Antibody Fv variants against a DUF2442 domain protein

The target is a DUF2442 domain-containing protein from Chromatiaceae, and the sequence used here may be just one domain of it. The site is a patch of beta strands, together with a short connecting loop and the C-terminal tail.

Target sequence: MNIPKVQSAIPQEGHFLVVLFSNGKRKKYDINRLTEREMFLPLQNPAFFRNVSVEPGGHAVSWNSEIDISEYELWQNGEEMP

Starting antibody Fv: VH: EVQLVQSGAEVKKPGSSVKVSCKASGGIFSYLDFSWVRQAPGQGLEWMGVIILILGKINYAQKFQGRVTITADESTSTAYMELSSLRSEDTAVYYCARSIPQASIFAFLYWGQGTLVTVSS VL: NFMLTQPHSVSESPGKTVTISCTRSSGSIGDNYVQWYQQRPGSAPTTVIYENSNRPSGVPDRFSGSIDSSSNSASLTISGLKTEDEADYYCQSITFEELIVVFGGGTKLTVL

In silico complex, binder last:
Amino acid sequence: MNIPKVQSAIPQEGHFLVVLFSNGKRKKYDINRLTEREMFLPLQNPAFFRNVSVEPGGHAVSWNSEIDISEYELWQNGEEMP
Amino acid sequence: EVQLVQSGAEVKKPGSSVKVSCKASGGIFSYLDFSWVRQAPGQGLEWMGVIILILGKINYAQKFQGRVTITADESTSTAYMELSSLRSEDTAVYYCARSIPQASIFAFLYWGQGTLVTVSS
Amino acid sequence: NFMLTQPHSVSESPGKTVTISCTRSSGSIGDNYVQWYQQRPGSAPTTVIYENSNRPSGVPDRFSGSIDSSSNSASLTISGLKTEDEADYYCQSITFEELIVVFGGGTKLTVL
């Protein structure tokens, strides 16, 4: 059983993503767990954060060529929807 | 207490449209997903499409693409399925179904009671 | 697209065990969750198994679901059959990339 791919992702108020995976599961992912890393600091800008896209093949979500989050991170560290 | 309560039976003529409602209770509406599944008399289950509210995503089975429209109204906690250009083979019981947030959106853990739509001339 | 093939009917005596198969025509059965629904005549379906092997609250533990990758199939097993188990049973799975749901053709279980 492989980790599912990202099907879609949408940014939400409070700096988290709601992620739909290819197996139909949904998780919420808190961006703030990444903000201590310098490369992710731009995500604190709401307009930049909202401009997220799913990479082809669902292997990551990204904001630019340097800032992305893998499907592994989203799956492993995402929380169940309430 | 999750419940899905659908609108009543309808009799339609060929070429017309039908809109079936599915009122949800329980849960946070924006976290809901609604699938529509139909069953012609004596036949099996046939999935028509889904709306996933938090993602703003709607997906239709290819067979119904262009004839089916799935919508939702947050103020009334109601999902709708509209099927246009009705034919006699669209005679079926139409069900709404949903999952729970912790499960796959395709695990239909709650089902409406069904709405019989009869298409006859 | 893919198909899920189920036997048209199965029958077994009260107290015995029955297994209903669900074979996937293309793509791996193990890559997508399988659900199982029970439908009694005149009623809406109810879920007896979701996500391969989970039972919703209220479904007795004599219902179980399993996956067999070698035959590319899922199975619903009902032990200790009761007459109330007489119903149609449908398996269901999805396509990964298109978020498309497919149901099996259904199996009529007769308990005699």

All structures here are computer models, and every effect on binding is predicted from them rather than measured. Residues are numbered sequentially along each chain, not by an antibody scheme.

In the starting model, heavy-chain Ile54 and Leu55 cover a hydrophobic patch made of target Ile10, Val18 and Leu20. CDR-H3 runs alongside target Gly24 to Arg26 and also reaches the tail, while the light chain meets the loop at target Ser22 and Asn23. Salt bridges join heavy-chain Asp33 to target Arg26 and light-chain Glu51 to target Lys25. Each mutant is built on the running best, initially this design, and compared with it.

Heavy-chain Ile105His scores far below the starting design. This CDR-H3 isoleucine lies against target Leu20, Gly24 and Arg26, and its backbone hydrogen bonds to that of Gly24. The mutant cannot be placed reliably on the target, but a rigid, polar ring plausibly fits badly between a leucine and an arginine.

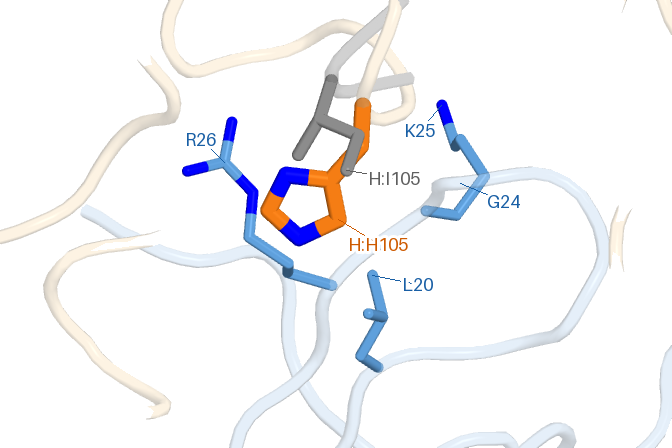
Heavy-chain Ile105His laid onto the earlier pose, with the old side chain gray, the new one orange, and target Leu20, Gly24, Lys25 and Arg26 blue. Only one of the repeated predictions is pictured each time, with dashes for its possible hydrogen bonds; the discussion ignores those that don't recur across predictions.

With heavy-chain Ile52Gln/Ser104Gln, predicted affinity falls sharply. Ile52 in CDR-H2 only grazes target Leu20, while Ser104 in CDR-H3 sits against target Gly24 and hydrogen bonds to the Asn23 backbone. No dependable complex emerges. Glutamine may be too long beside the loop or too polar beside the leucine, and either mutation could be responsible.

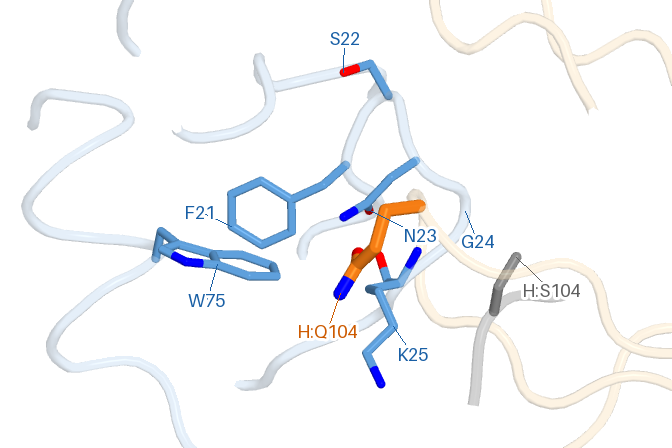
Heavy-chain Ser104Gln laid onto the earlier pose, near target Ser22, Asn23, Gly24 and Lys25.

Heavy-chain Tyr31Phe/Ser104Val scores about level with the start and is not kept. In CDR-H1, phenylalanine rests on target Met81 and Pro82 as tyrosine does, though the backbone hydrogen bond to target Arg26 goes. Valine still touches target Gly24 but lacks the hydroxyl to bond with Asn23. Some neighboring packing is lost too. New hydrogen bonds from CDR-H3 to target Arg26 and Pro82 may compensate.

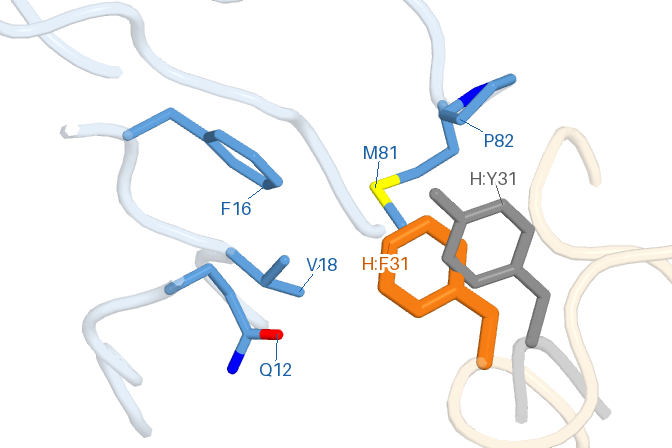
Heavy-chain Tyr31Phe with target Val18, Met81 and Pro82.

Heavy-chain Ile105Val raises predicted affinity and becomes the running best. Valine retains the backbone hydrogen bond to target Gly24 and the packing against Gly24 and Arg26, but no longer reaches Leu20. Nearby, heavy-chain Leu55 gains contact with target Ser8. A likely reading is that valine keeps the beta branching that suits an extended backbone, while being one carbon smaller lets the loop settle more comfortably.

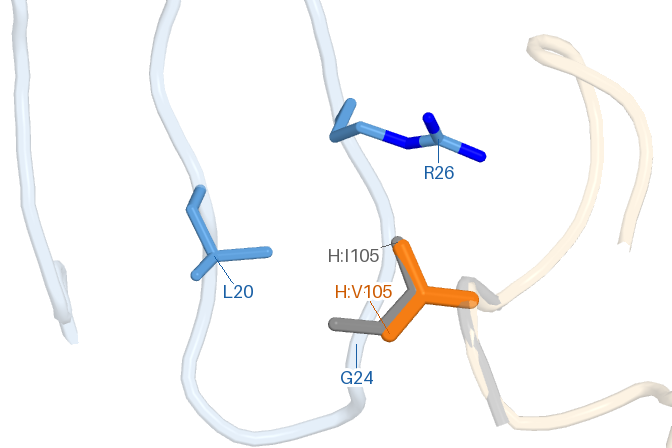
Heavy-chain Ile105Val beside target Leu20, Gly24 and Arg26.

Light-chain Tyr33Val/Glu51Gln scores far below the running best. Both original residues engage target Lys25: Tyr33 lies against it and Asn23, and Glu51 pairs with its charge. The mutant's binding mode is uncertain. Removing the aromatic surface and the countercharge together probably leaves that lysine poorly accommodated, although their shares cannot be separated.

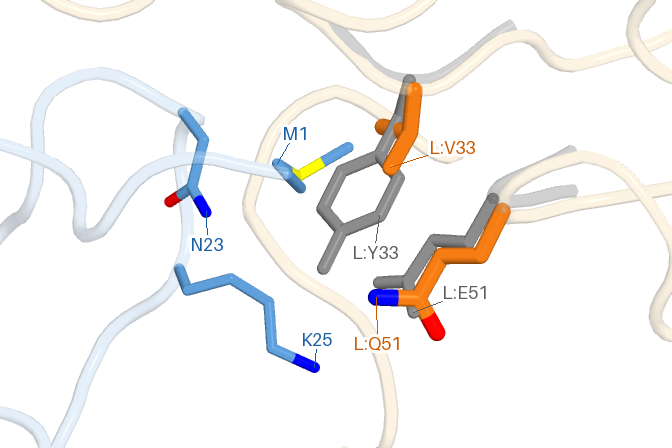
Light-chain Tyr33Val/Glu51Gln laid onto the earlier pose, near target Asn23 and Lys25.

Pairing heavy-chain Ile100Trp with light-chain Phe96Val leaves predicted affinity essentially unchanged, so the running best stands. Heavy-chain position 100 bonds to target Arg26 through its backbone, which tryptophan also does. In CDR-L3, Phe96 only brushes target Ser22, whereas valine nestles against Gln7, Leu20, Ser22 and Gly24. Losses elsewhere may offset this, including some CDR-H2 packing and the hydrogen bond from heavy-chain Gln102 to target Met81.

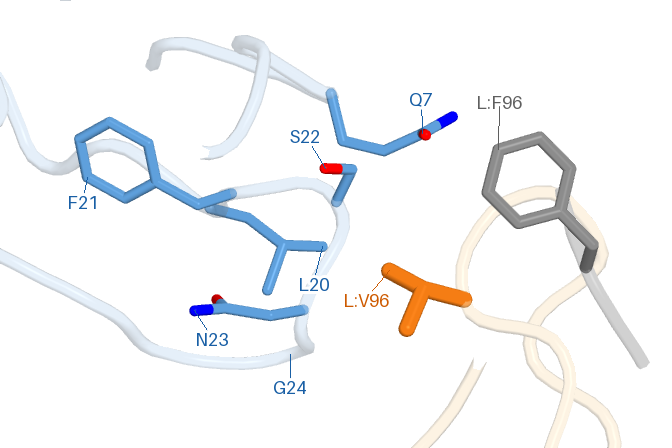
Light-chain Phe96Val with the old binder laid onto the new pose, near target Gln7, Leu20, Ser22 and Gly24.

Predicted affinity drops steeply for heavy-chain Ile52Tyr/Pro101Phe. In the running best, Ile52 contacts target Leu20, and Pro101 leans on target Met81 and Pro82. The mutant's model is too uncertain to read contacts from. The larger rings may crowd the interface, and losing proline may loosen the shape of CDR-H3.

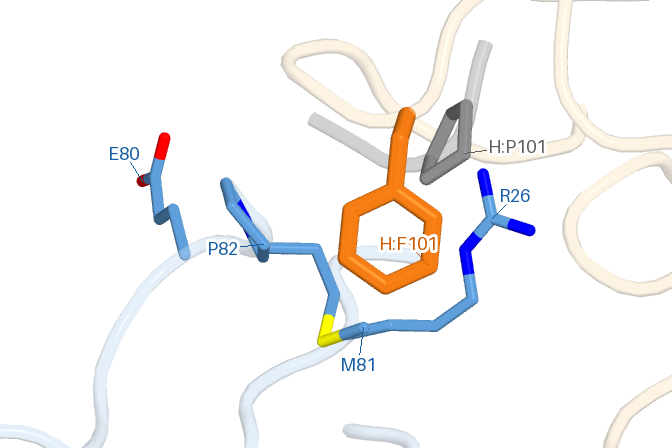
Heavy-chain Pro101Phe with target Arg26, Glu80, Met81 and Pro82.

Heavy-chain Leu55Gln/Pro101Trp also scores far below the running best. Leu55 spans target Ser8, Ile10, Val18, Leu20 and Arg26, so glutamine would put an amide on a largely nonpolar surface, while tryptophan would add bulk by the tail. Again there is no trustworthy pose. Both proline replacements accompany large losses, but neither is tested alone.

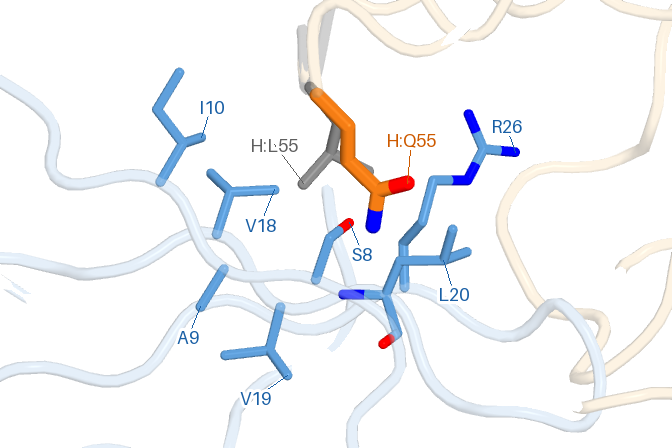
Heavy-chain Leu55Gln laid onto the earlier pose, over target Ile10, Val18 and Leu20.

Heavy-chain Ile54Val/Leu55Phe scores above the running best, and both mutations are carried forward. Val54 keeps isoleucine's contact with target Val18. Phe55 covers the same target residues as leucine and adds Val19. A broad, flat ring lying across the strands is an attractive explanation, though trimming its neighbor could contribute as well.

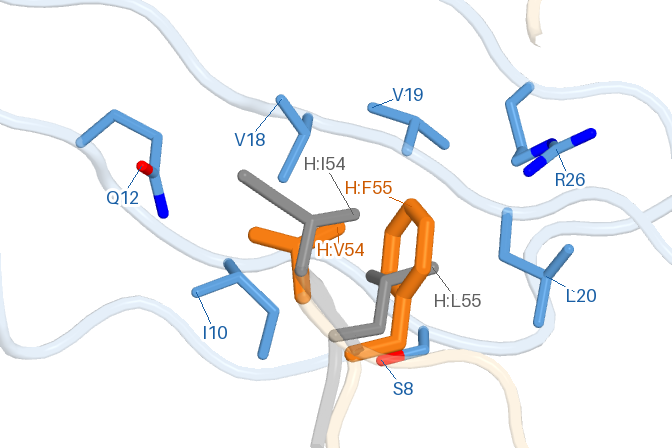
Heavy-chain Ile54Val/Leu55Phe with target Ile10, Val18, Val19 and Leu20.

With light-chain Ile94Phe/Phe96Val, predicted affinity rises, and the pair joins the running best. Position 94 only skims the target loop with either side chain, but Val96 packs against target Gln7, Leu20 and Ser22, where phenylalanine hardly engages. Heavy-chain Lys57 gains contact with target Leu20, and target Arg26 exchanges a hydrogen bond with heavy-chain Tyr31 for one with heavy-chain Ser99. Since Phe96Val brings no net gain in its earlier pairing, the benefit may depend on its partner or background.

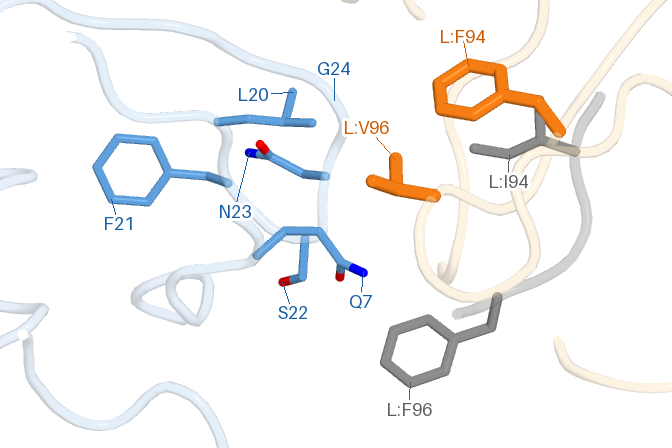
Light-chain Ile94Phe/Phe96Val with the old binder laid onto the new pose, near target Gln7, Leu20, Ser22 and Asn23.

Heavy-chain Val105Trp causes a large fall in predicted affinity. The backbone hydrogen bond to target Gly24 survives, but the side chain now touches Gly24 instead of Arg26. Together with the histidine and isoleucine results, this suggests a tight space best filled by a compact aliphatic residue.

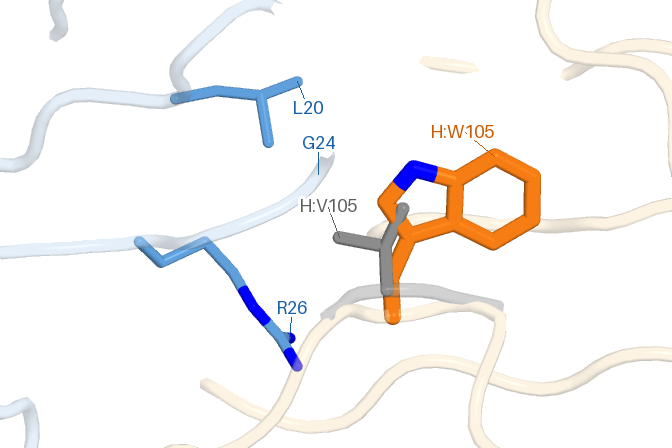
Heavy-chain Val105Trp beside target Leu20, Gly24 and Arg26.

Heavy-chain Asp33Glu/Phe55Glu scores below the running best. Glu33 preserves the salt bridge to target Arg26, while Glu55 trades all of the ring's packing for a hydrogen bond to target Ser8. Heavy-chain Lys57, Gln102 and Val105 lose packing too. Uncovering the hydrophobic patch seems the likelier cause, although the longer acid at 33 could carry its own cost.

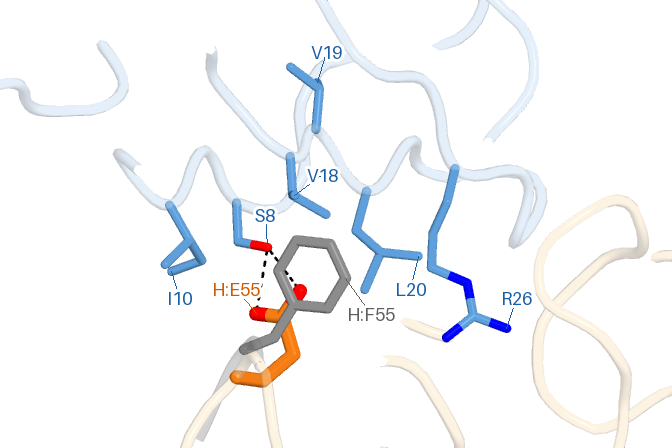
Heavy-chain Phe55Glu with target Ser8, Ile10, Val18 and Leu20.

Heavy-chain Ser104Val/Leu109Ala makes no appreciable difference to predicted affinity and is set aside. Val104 touches target Lys25 as well as Gly24, while light-chain Tyr33 loses its contact with that lysine. Neither residue at heavy-chain position 109 meets the target consistently. Valine at 104 thus appears tolerated in both of its pairings.

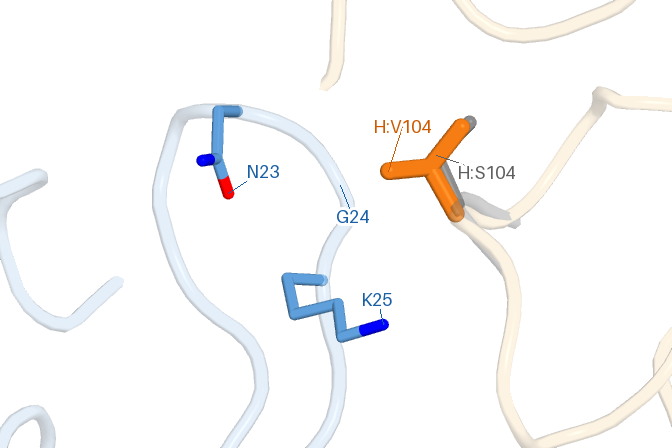
Heavy-chain Ser104Val beside target Asn23, Gly24 and Lys25.

Combining heavy-chain Phe55Tyr with light-chain Val96Leu lowers predicted affinity. Tyrosine keeps most of the ring's packing, loses target Ser8 and hydrogen bonds to the Val19 backbone. Leucine swaps target Ser22 for Gly24 and adds a backbone hydrogen bond to Gln7. These contacts do not readily explain the decline. Stripping water from the hydroxyl may cost more than its bond returns, or leucine may fit less well.

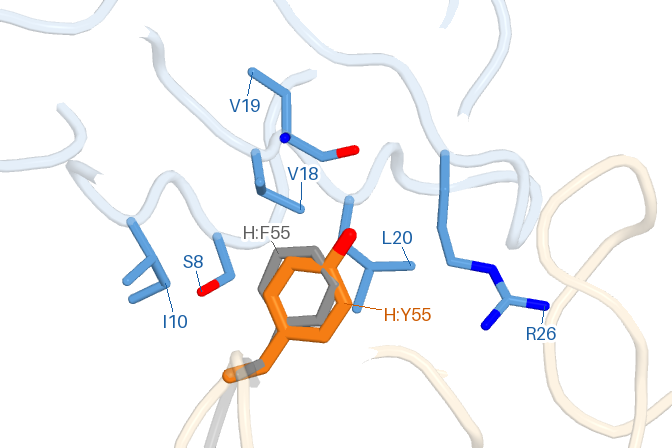
Heavy-chain Phe55Tyr with target Ser8, Ile10, Val18, Val19 and Leu20.

Light-chain Phe94Tyr/Val96Ile scores on a par with the running best and does not replace it. Tyr94 lies against target Asn23 and hydrogen bonds to its backbone, while light-chain Tyr33 loses contact with that asparagine. Ile96 keeps valine's contacts and adds target Gly24. These conservative changes seem to give an equivalent way of holding the loop.

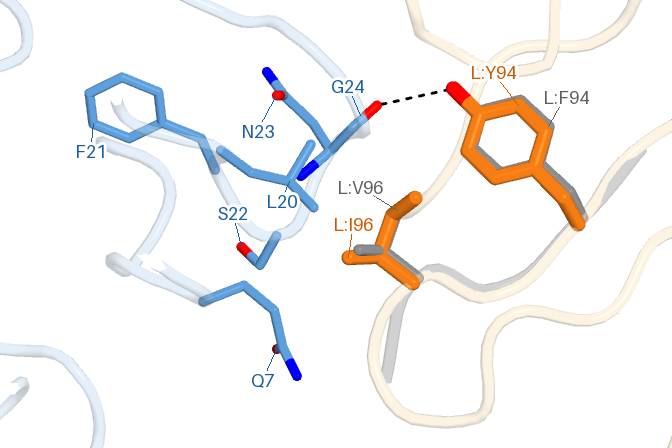
Light-chain Phe94Tyr/Val96Ile near target Gln7, Leu20, Ser22, Asn23 and Gly24.

The best design overall carries heavy-chain Ile54Val/Leu55Phe/Ile105Val and light-chain Ile94Phe/Phe96Val. Its predicted affinity is far above that of the start, and its interface is modelled with confidence.

Final sequence: VH: EVQLVQSGAEVKKPGSSVKVSCKASGGIFSYLDFSWVRQAPGQGLEWMGVIILVFGKINYAQKFQGRVTITADESTSTAYMELSSLRSEDTAVYYCARSIPQASVFAFLYWGQGTLVTVSS VL: NFMLTQPHSVSESPGKTVTISCTRSSGSIGDNYVQWYQQRPGSAPTTVIYENSNRPSGVPDRFSGSIDSSSNSASLTISGLKTEDEADYYCQSFTVEELIVVFGGGTKLTVL

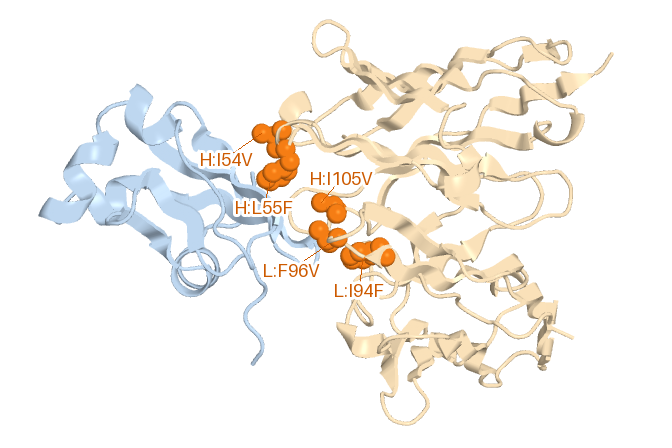
The whole final complex, with the target pale blue, the binder pale orange and the side chains that differ from the start as orange spheres.

For this target, the predictions favor nonpolar cover over Ile10, Val18 and Leu20, best supplied here by phenylalanine at heavy-chain 55 with valine at 54. They also favor a CDR-H3 that hydrogen bonds through its backbone along target Gly24 to Arg26, with a small, branched valine at heavy-chain 105, the only position tested in isolation. At light-chain 96, valine or isoleucine suits the surface around target Gln7, Leu20 and Ser22. The best models retain acids at heavy-chain 33 and light-chain 51 opposite target Arg26 and Lys25, light-chain Tyr33 beside that lysine, and heavy-chain Pro101 against the tail.

The clearest things to avoid are histidine and tryptophan at heavy-chain 105. Paired mutations also argue, less directly, against polar groups at heavy-chain 55, large aromatics at 101, glutamine or tyrosine at 52, glutamine at 104, and removing both light-chain partners of target Lys25. Extra hydrogen bonds do not by themselves raise predicted affinity, and matching each side chain's size and polarity to its spot appears to matter more.